Biochemist: Which surface of the target, an anti-sigma factor antagonist from an unclassified Spirochaetota bacterium, does this nanobody cover? Here are the sequences.

Target: MDITISNQTDDMAIVSISGKFTIEDVHPFKDKTGPLIKDTMKTILMNLGEMEYIDSSGIGALILLTNSSKNLNIDLIIYNIQKEIMNVFKIAYLDKFFHIVPAAELKKAFPDIHL

Starting nanobody: DVQLVESGGGLVQAGGSLRLSCAASGFPFIIHSMYWGRQAPGKGREWVSGIGSFSDDTAYASSVKGRFTISRDNAKNTLYLQMNNLKPEDTALYYCVKAKGYIGDPRDIDLDNAYWGQGTQVTVSS

The two are predicted to dock like this:
């Protein structure tokens, strides 16, 4: 797994994940994303377009980040999720738990942000 | 700076209709679920209806299902509630509601952890 964080503003960041998100990646993911969970953060955009695989450990890490974001009123928004992974999320009802937005609609909501 | 401004309430006879509106600002409306709540005299706040961020997922309290219709106009950042066949028990202060954070299920609103507007009074006479 490769993870990149692009701070767009004082209150918005883009997290991009590529490769496979498995148990080996949970600790690095928490270390990289943990600093984003702060009182001044409003929006975390999560680009999953290059994430090829995720297992239960990776899903658990996303759930924990989502819950931590909710506790501070941070809107964590997933976009570009691949069809196969979205189908797994739908079966598990995670499509209702995660804030998943098509990139086209996200561009309308944040027109000044390069996605 | 979430702001929710309701309008369209009034006095109406039983069996009548009203359409409520909510002008929303201070957040990216199109990607958030929206809700209607109400508070009848002497009662707590209750959930009435919810609508998903893309207008294709709606839910209603059993007491209003079939009579009330929630809708949204994302171009105008406006939430609506069409209320038909109104009954005296529908008399309440009606509120536009936005959850803090994201909620994907239009039934799953925590009324104690939400933004509420000022409300618009609906009074149904017999």
């Amino acid at each position: 797994m490769d993870i990149t964080i692009s701070n767009q503003t004082d209150d918005m960041a883009i997290v991009s994940i590529s490769g496979k998100f498995t148990i080996e990646d949970v600790h690095p993911f928490k270390d990289k994303t943990g600093p984003l969970i702060k009182d001044t953060m409003k929006t975390i955009l999560m680009n999953l377009g290059e994430m090829e695989y995720i297992d239960s450990s990776g899903i658990g890490a996303l759930i924990l980040l989502t819950n931590s974001s909710k506790n501070l009123n941070i809107d964590l928004i997933i976009y570009n999720i691949q069809k196969e992974i979205m189908n797994v999320f739908k079966i598990a009802y995670l499509d209702k738990f995660f804030h998943i937005v098509p990139a086209a609609e996200l561009k309308k909501a944040f027109p000044d942000i390069h996605l | 700076d979430v702001q929710l401004v309701e309008s369209g309430g009034g006095l109406v006879q039983a069996g009548g209709s009203l359409r409520l509106s909510c002008a929303a600002s201070g957040f990216p409306f199109i990607i958030h679920s929206m809700y209607w709540g109400r508070q009848a005299p002497g009662k707590g706040r209750e959930w009435v209806s919810g609508i998903g961020s893309f207008s294709d997922d709606t839910a209603y309290a059993s007491s209003v299902k079939g009579r009330f219709t929630i809708s949204r106009d994302n171009a105008k950042n406006t939430l609506y509630l069409q209320m038909n066949n109104l009954k005296p028990e529908d008399t309440a202060l009606y509120y536009c509601v936005k959850a803090k954070g994201y909620i994907g299920d239009p039934r799953d609103i925590d009324l104690d952890n939400a933004y509420w507007g000022q409300g618009t009074q609906v009074t149904v006479s017999s």

Structural biologist: It covers a strand and helix near the C-terminus, plus neighboring loops, where hydrophobic side chains lie among charged ones. All structures and binding effects here are computed, not measured. Numbering runs sequentially along each chain, without an antibody scheme.

Biochemist: The first step combines I31→L in CDR1 and Y102→R in CDR3. Binder I31 hydrogen-bonds through its backbone to target H99 and touches H99, V101, A109 and F110; binder Y102 lies against target F98 and H99. Does recognition improve?

Structural biologist: No, predicted recognition worsens sharply, and no reliable pose emerges. Either reshaping a hydrophobic contact or replacing a ring with a charge could be responsible. We keep the starting design.

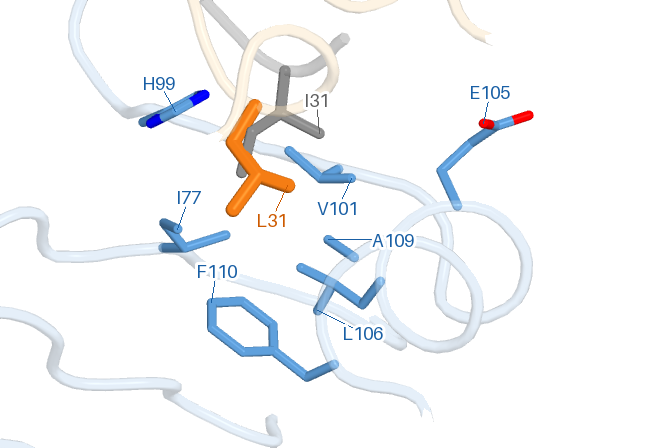
I31→L near target H99, V101, A109 and F110, with the old side chain gray, the new one orange and target residues blue. Only one of the repeated predictions is pictured each time, with dashes for its possible hydrogen bonds; the text counts only contacts that most of the models share.

Biochemist: Take Y102→W, at that same contact with target F98 and H99, with D105→T at a CDR3 position lacking steady contact. Does this variant lose affinity?

Structural biologist: No, it gains predicted affinity and becomes the running best. Binder W102 keeps both contacts and adds a hydrogen bond to target H99, while binder T105 stays clear. The larger ring is the likelier cause, though neither mutation is isolated.

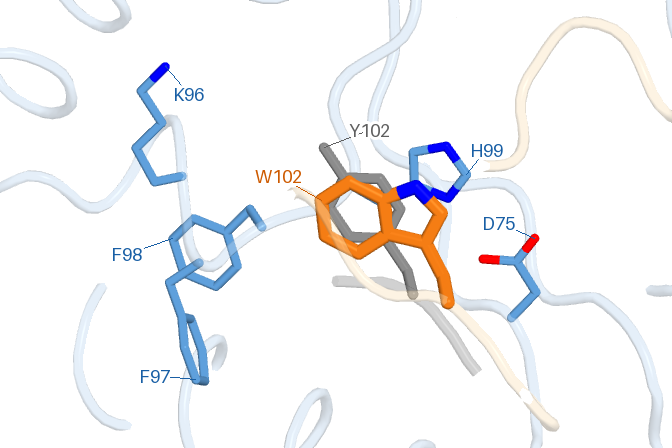
Y102→W beside target F98 and H99.

Biochemist: In CDR1, I30 rests on target K108 and A109. Does I30→R leave binding unchanged?

Structural biologist: No, predicted binding goes up, and we carry R30 forward. It retains those contacts and forms a salt bridge with target E105, which apparently outweighs having target K108's positive charge nearby.

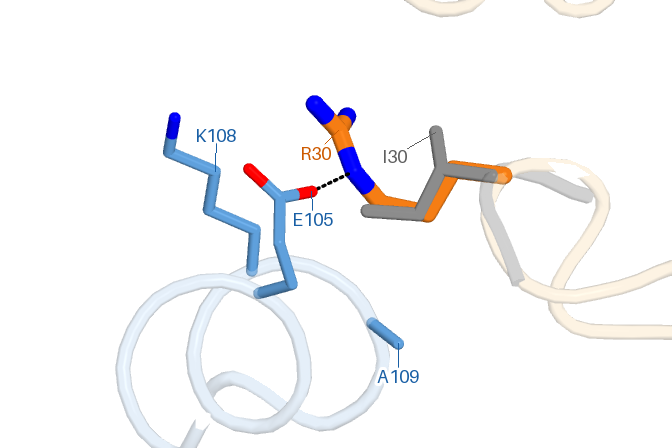
I30→R with target E105, K108 and A109.

Biochemist: Neither G52 in CDR2 nor I109 in CDR3 steadily touches the target. Do G52→S and I109→V improve recognition?

Structural biologist: No, predicted recognition is about the same, so neither is kept. Both new residues remain off the interface, and a contact gained between binder F54 and target P102 brings no evident benefit.

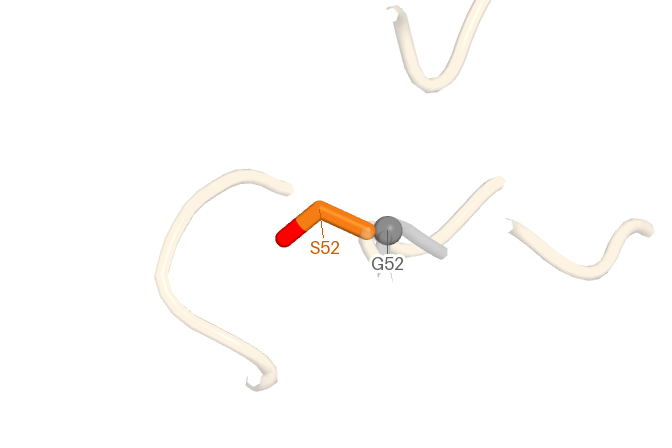
G52→S, with no target residue close enough to draw.

Biochemist: H32 in CDR1 hydrogen-bonds to target D75, while R107 in CDR3 has no stable partner. Do H32→F and R107→G cost affinity?

Structural biologist: No, modelled affinity is roughly preserved, and the running best stands. Binder F32 lies against target D75 and H99, perhaps replacing the hydrogen bond with comparable packing. Binder G107 makes no lasting contact.

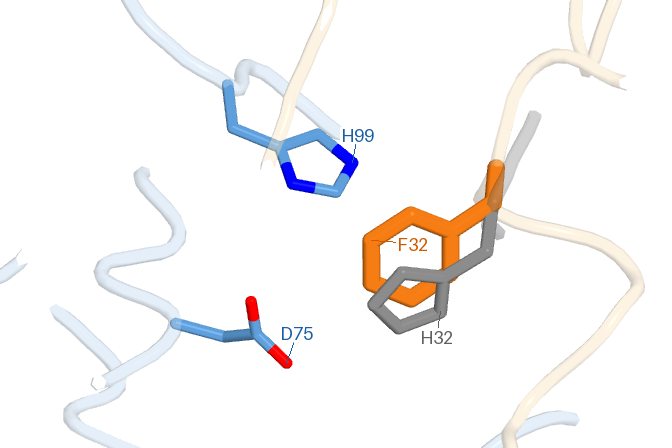
H32→F beside target D75 and H99.

Biochemist: Now H32→F comes with G101→T, at a CDR3 glycine that only grazes target N73. Is binding unchanged?

Structural biologist: No, computed binding rises, and both mutations stay. Binder F32 meets target D75, and binder T101 settles against target N73. Binder W102 gains contact with target K96 but loses its hydrogen bond to H99. Threonine may fill space that glycine left empty, although it is never tried alone.

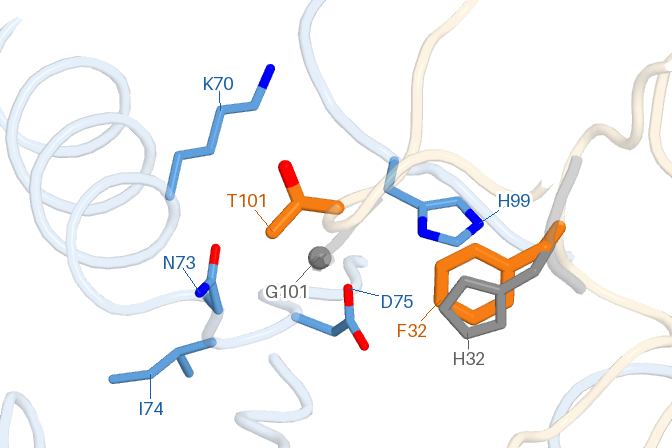
G101→T and H32→F near target K70, N73, D75 and H99.

Biochemist: Does I109→V by itself, at that binder position away from the interface, improve recognition?

Structural biologist: No, predicted recognition is essentially unaffected. Valine makes no steady contact either, so the missing methyl group probably matters little. Isoleucine stays.

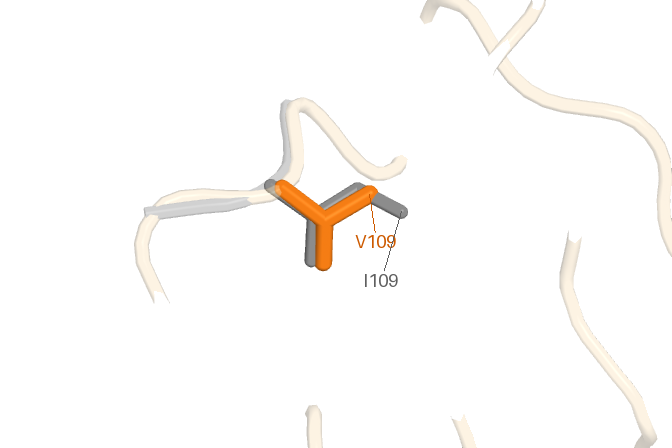
I109→V, with no target residue within drawing range.

Biochemist: Binder T101 touches target N73, and binder W102 covers target K96, F98 and H99. Do T101→Q and W102→N lose affinity?

Structural biologist: Yes, predicted affinity falls steeply, and both are rejected. Binder Q101 reaches target K70 and hydrogen-bonds to its backbone, but binder N102 touches only target H99. Binder P28 and K100 also lose contact with target A109 and N73, respectively. A small amide probably cannot replace the broad ring, though glutamine may share the blame.

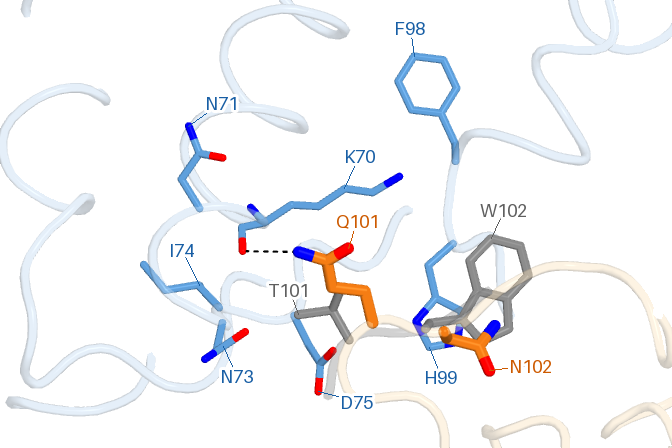
W102→N and T101→Q near target K70, N73, F98 and H99.

Biochemist: In CDR1, P28 sits on target A109 and F110, while I31 engages target H99, V101 and A109. Do P28→V and I31→W leave binding as it is?

Structural biologist: No, predicted binding drops greatly, with no dependable pose, so we keep neither. Tryptophan may be too bulky here, or the loop may need proline's rigidity.

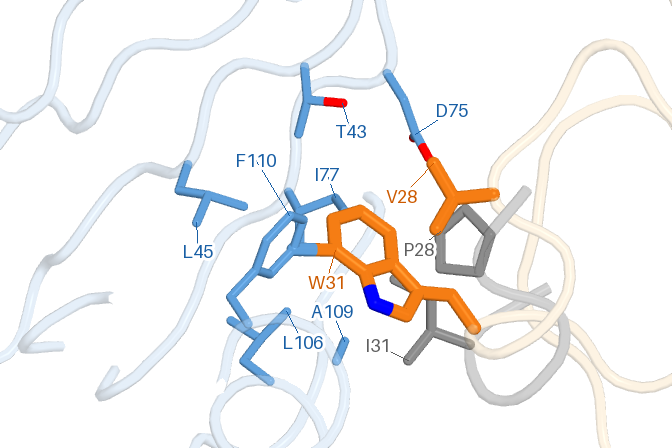
I31→W and P28→V near target I77, L106, A109 and F110.

Biochemist: Binder R30 pairs with target E105 and touches K108 and A109; binder F32 rests on target D75. Do R30→W and F32→L improve recognition?

Structural biologist: No, modelled recognition is far worse, and the running best stands. Without a credible pose I can only speculate: the salt bridge is forfeited, and leucine lacks the flat ring that histidine and phenylalanine share.

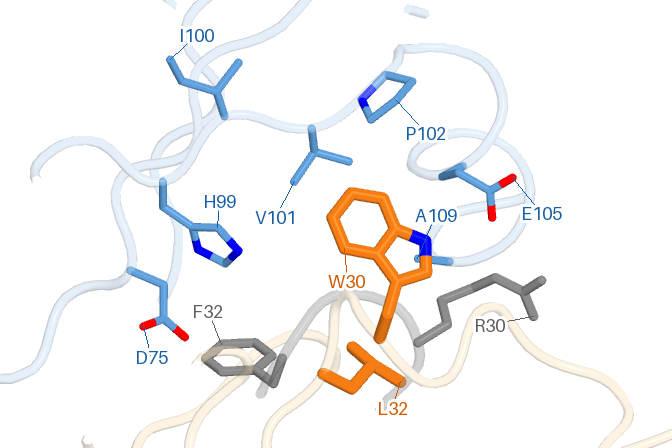
R30→W and F32→L near target D75, H99, E105 and A109.

Biochemist: With smaller residues at those same binder positions, R30→V and F32→G, is affinity lost?

Structural biologist: Yes, the predicted loss is large, again without a trustworthy pose, and both are discarded. The earlier design manages with isoleucine at 30, so I suspect glycine, which removes the ring and may loosen CDR1. The pairing leaves that unproven.

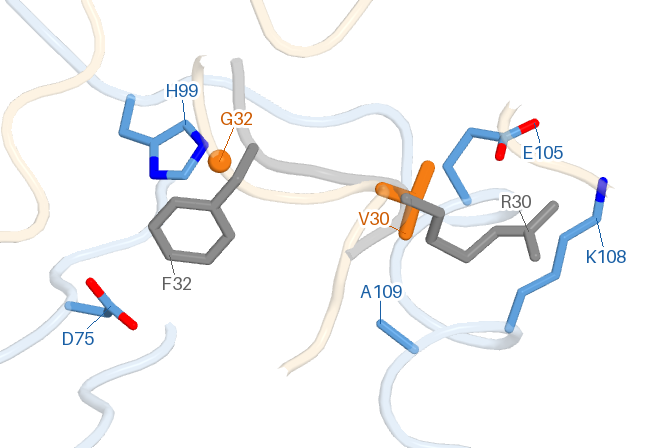
R30→V and F32→G near target D75, H99, E105 and K108.

Biochemist: F54 in CDR2 leans on target P102 and E105. Does F54→H leave binding unchanged?

Structural biologist: Yes, predicted binding is nearly unchanged, and phenylalanine stays. Histidine makes no steady contact, which suggests this packing contributes little.

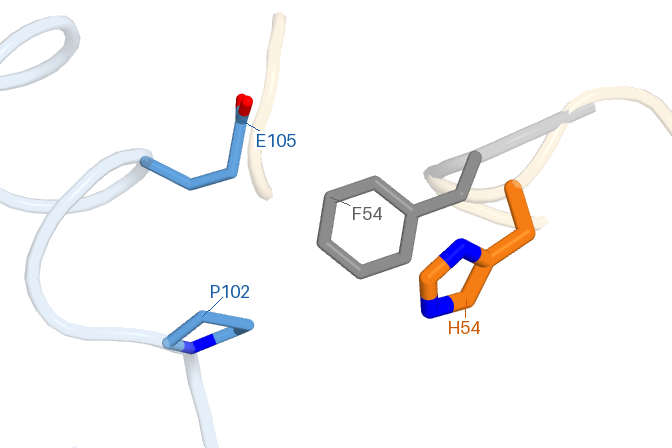
F54→H near target P102 and E105.

Biochemist: Suppose F54→H comes with D57→W, at a CDR2 residue now just brushing target K96. Does recognition improve?

Structural biologist: No, predicted recognition worsens, so neither is adopted. Binder H54 now touches and hydrogen-bonds to target E105, while binder W57 finds no stable partner. Since F54→H alone is neutral, tryptophan is the likely liability, but the contacts don't show why.

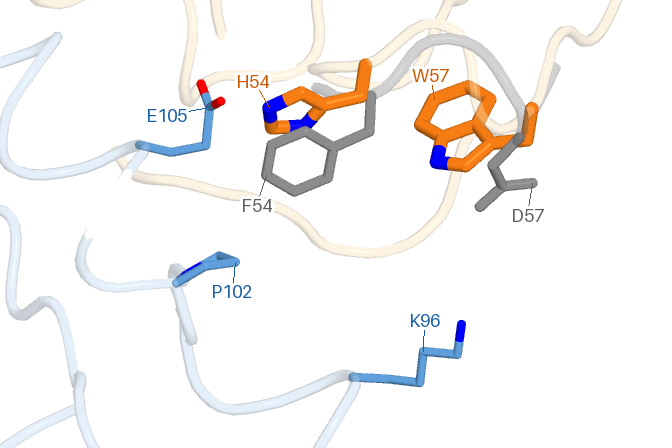
F54→H and D57→W with target K96, P102 and E105.

Biochemist: Consider R30→Y and I31→D, replacing the binder residues that face target E105 and V101, respectively. Is affinity lost?

Structural biologist: Yes, computed affinity falls heavily, no convincing pose forms, and we keep neither. Aspartate would put a charge against a largely hydrophobic patch, a plausible penalty, though losing arginine may contribute.

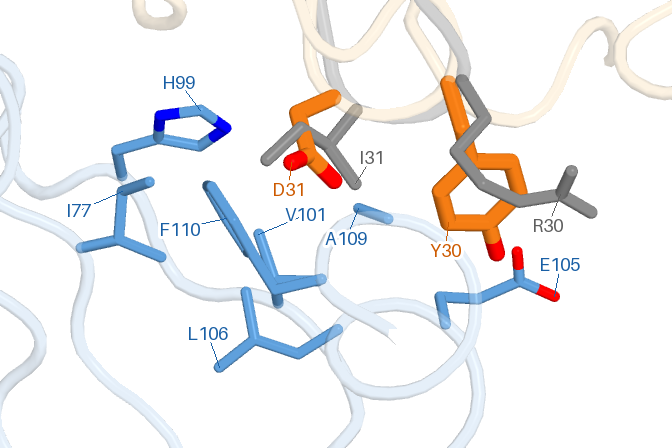
I31→D and R30→Y laid onto the earlier design's pose, near target V101, E105, A109 and F110.

Biochemist: Does D57→S alone, at the binder's glancing contact with target K96, leave binding unchanged?

Structural biologist: Yes, predicted binding is about level, and aspartate stays. Serine makes no lasting contact. The starting design has a salt bridge here, but the running best apparently does not depend on it.

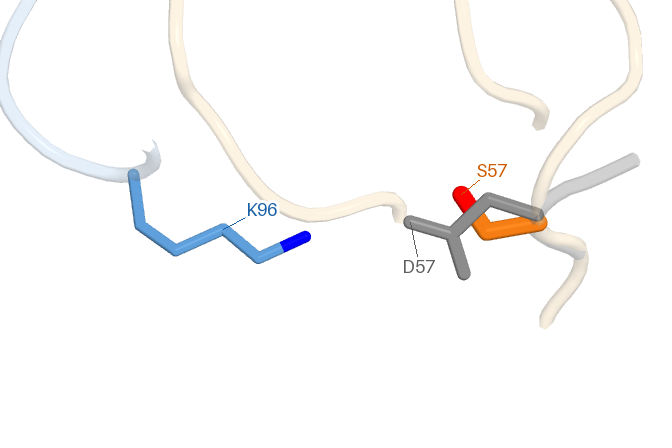
D57→S near target K96.

Biochemist: Binder R30 bridges to target E105 with K108 close by, and S33 in CDR1 has no steady contact. Do R30→H and S33→N improve recognition?

Structural biologist: Yes, predicted recognition improves, and both are kept. Binder H30 hydrogen-bonds to the backbone of target E105 and lies against E105, K108 and A109; binder N33 stays off the target. Binder W102 gains backbone-mediated hydrogen bonds with target K70 and K96, while its packing on K96 and binder I31's on target H99 disappear. Histidine may keep a polar link while easing repulsion from K108, but asparagine could also help by shaping the loop.

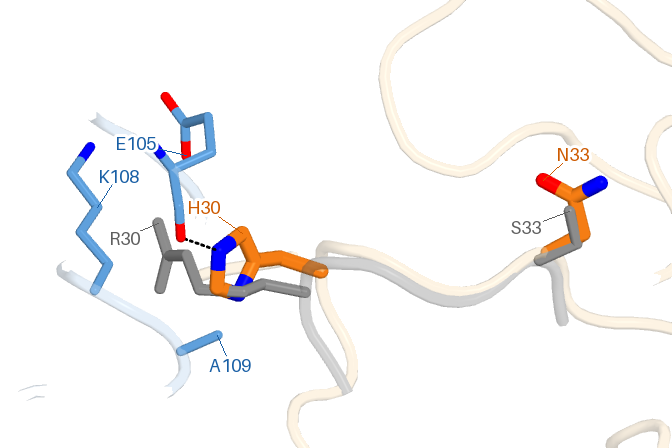
R30→H and S33→N with target E105, K108 and A109.

Biochemist: Which design is best overall?

Structural biologist: That one, carrying I30→H, H32→F, S33→N, G101→T, Y102→W and D105→T. Its interface is confidently modelled, and it is predicted to bind far better than the start.

Final nanobody: DVQLVESGGGLVQAGGSLRLSCAASGFPFHIFNMYWGRQAPGKGREWVSGIGSFSDDTAYASSVKGRFTISRDNAKNTLYLQMNNLKPEDTALYYCVKAKTWIGTPRDIDLDNAYWGQGTQVTVSS

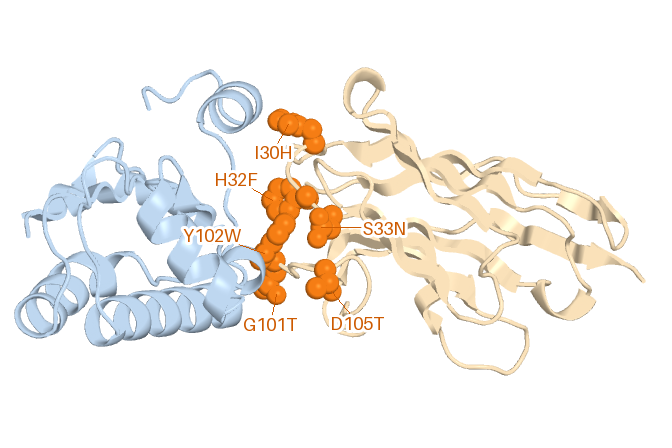
The final complex, with the target pale blue, the binder pale orange and side chains that differ from the start as orange spheres.

Biochemist: So what does this target want from a binder?

Structural biologist: The predictions favor an interface carried by CDR1 and CDR3. In CDR1, they favor proline at 28 against target A109 and F110, arginine or histidine at 30 making a polar link to target E105, isoleucine at 31 on target V101 with its backbone bonded to H99, and a ring at 32 over target D75. In CDR3, they favor threonine at 101 near target K70 and N73, and tryptophan at 102 across target F98 and H99. Binder positions 54 and 57 tolerate modest changes, and trimming 109 makes little difference.

The predictions argue against replacing binder I31, removing the ring at 32 or 102, or putting tryptophan at 57. Those warnings all come from paired mutations, so the blame on any single residue remains an inference.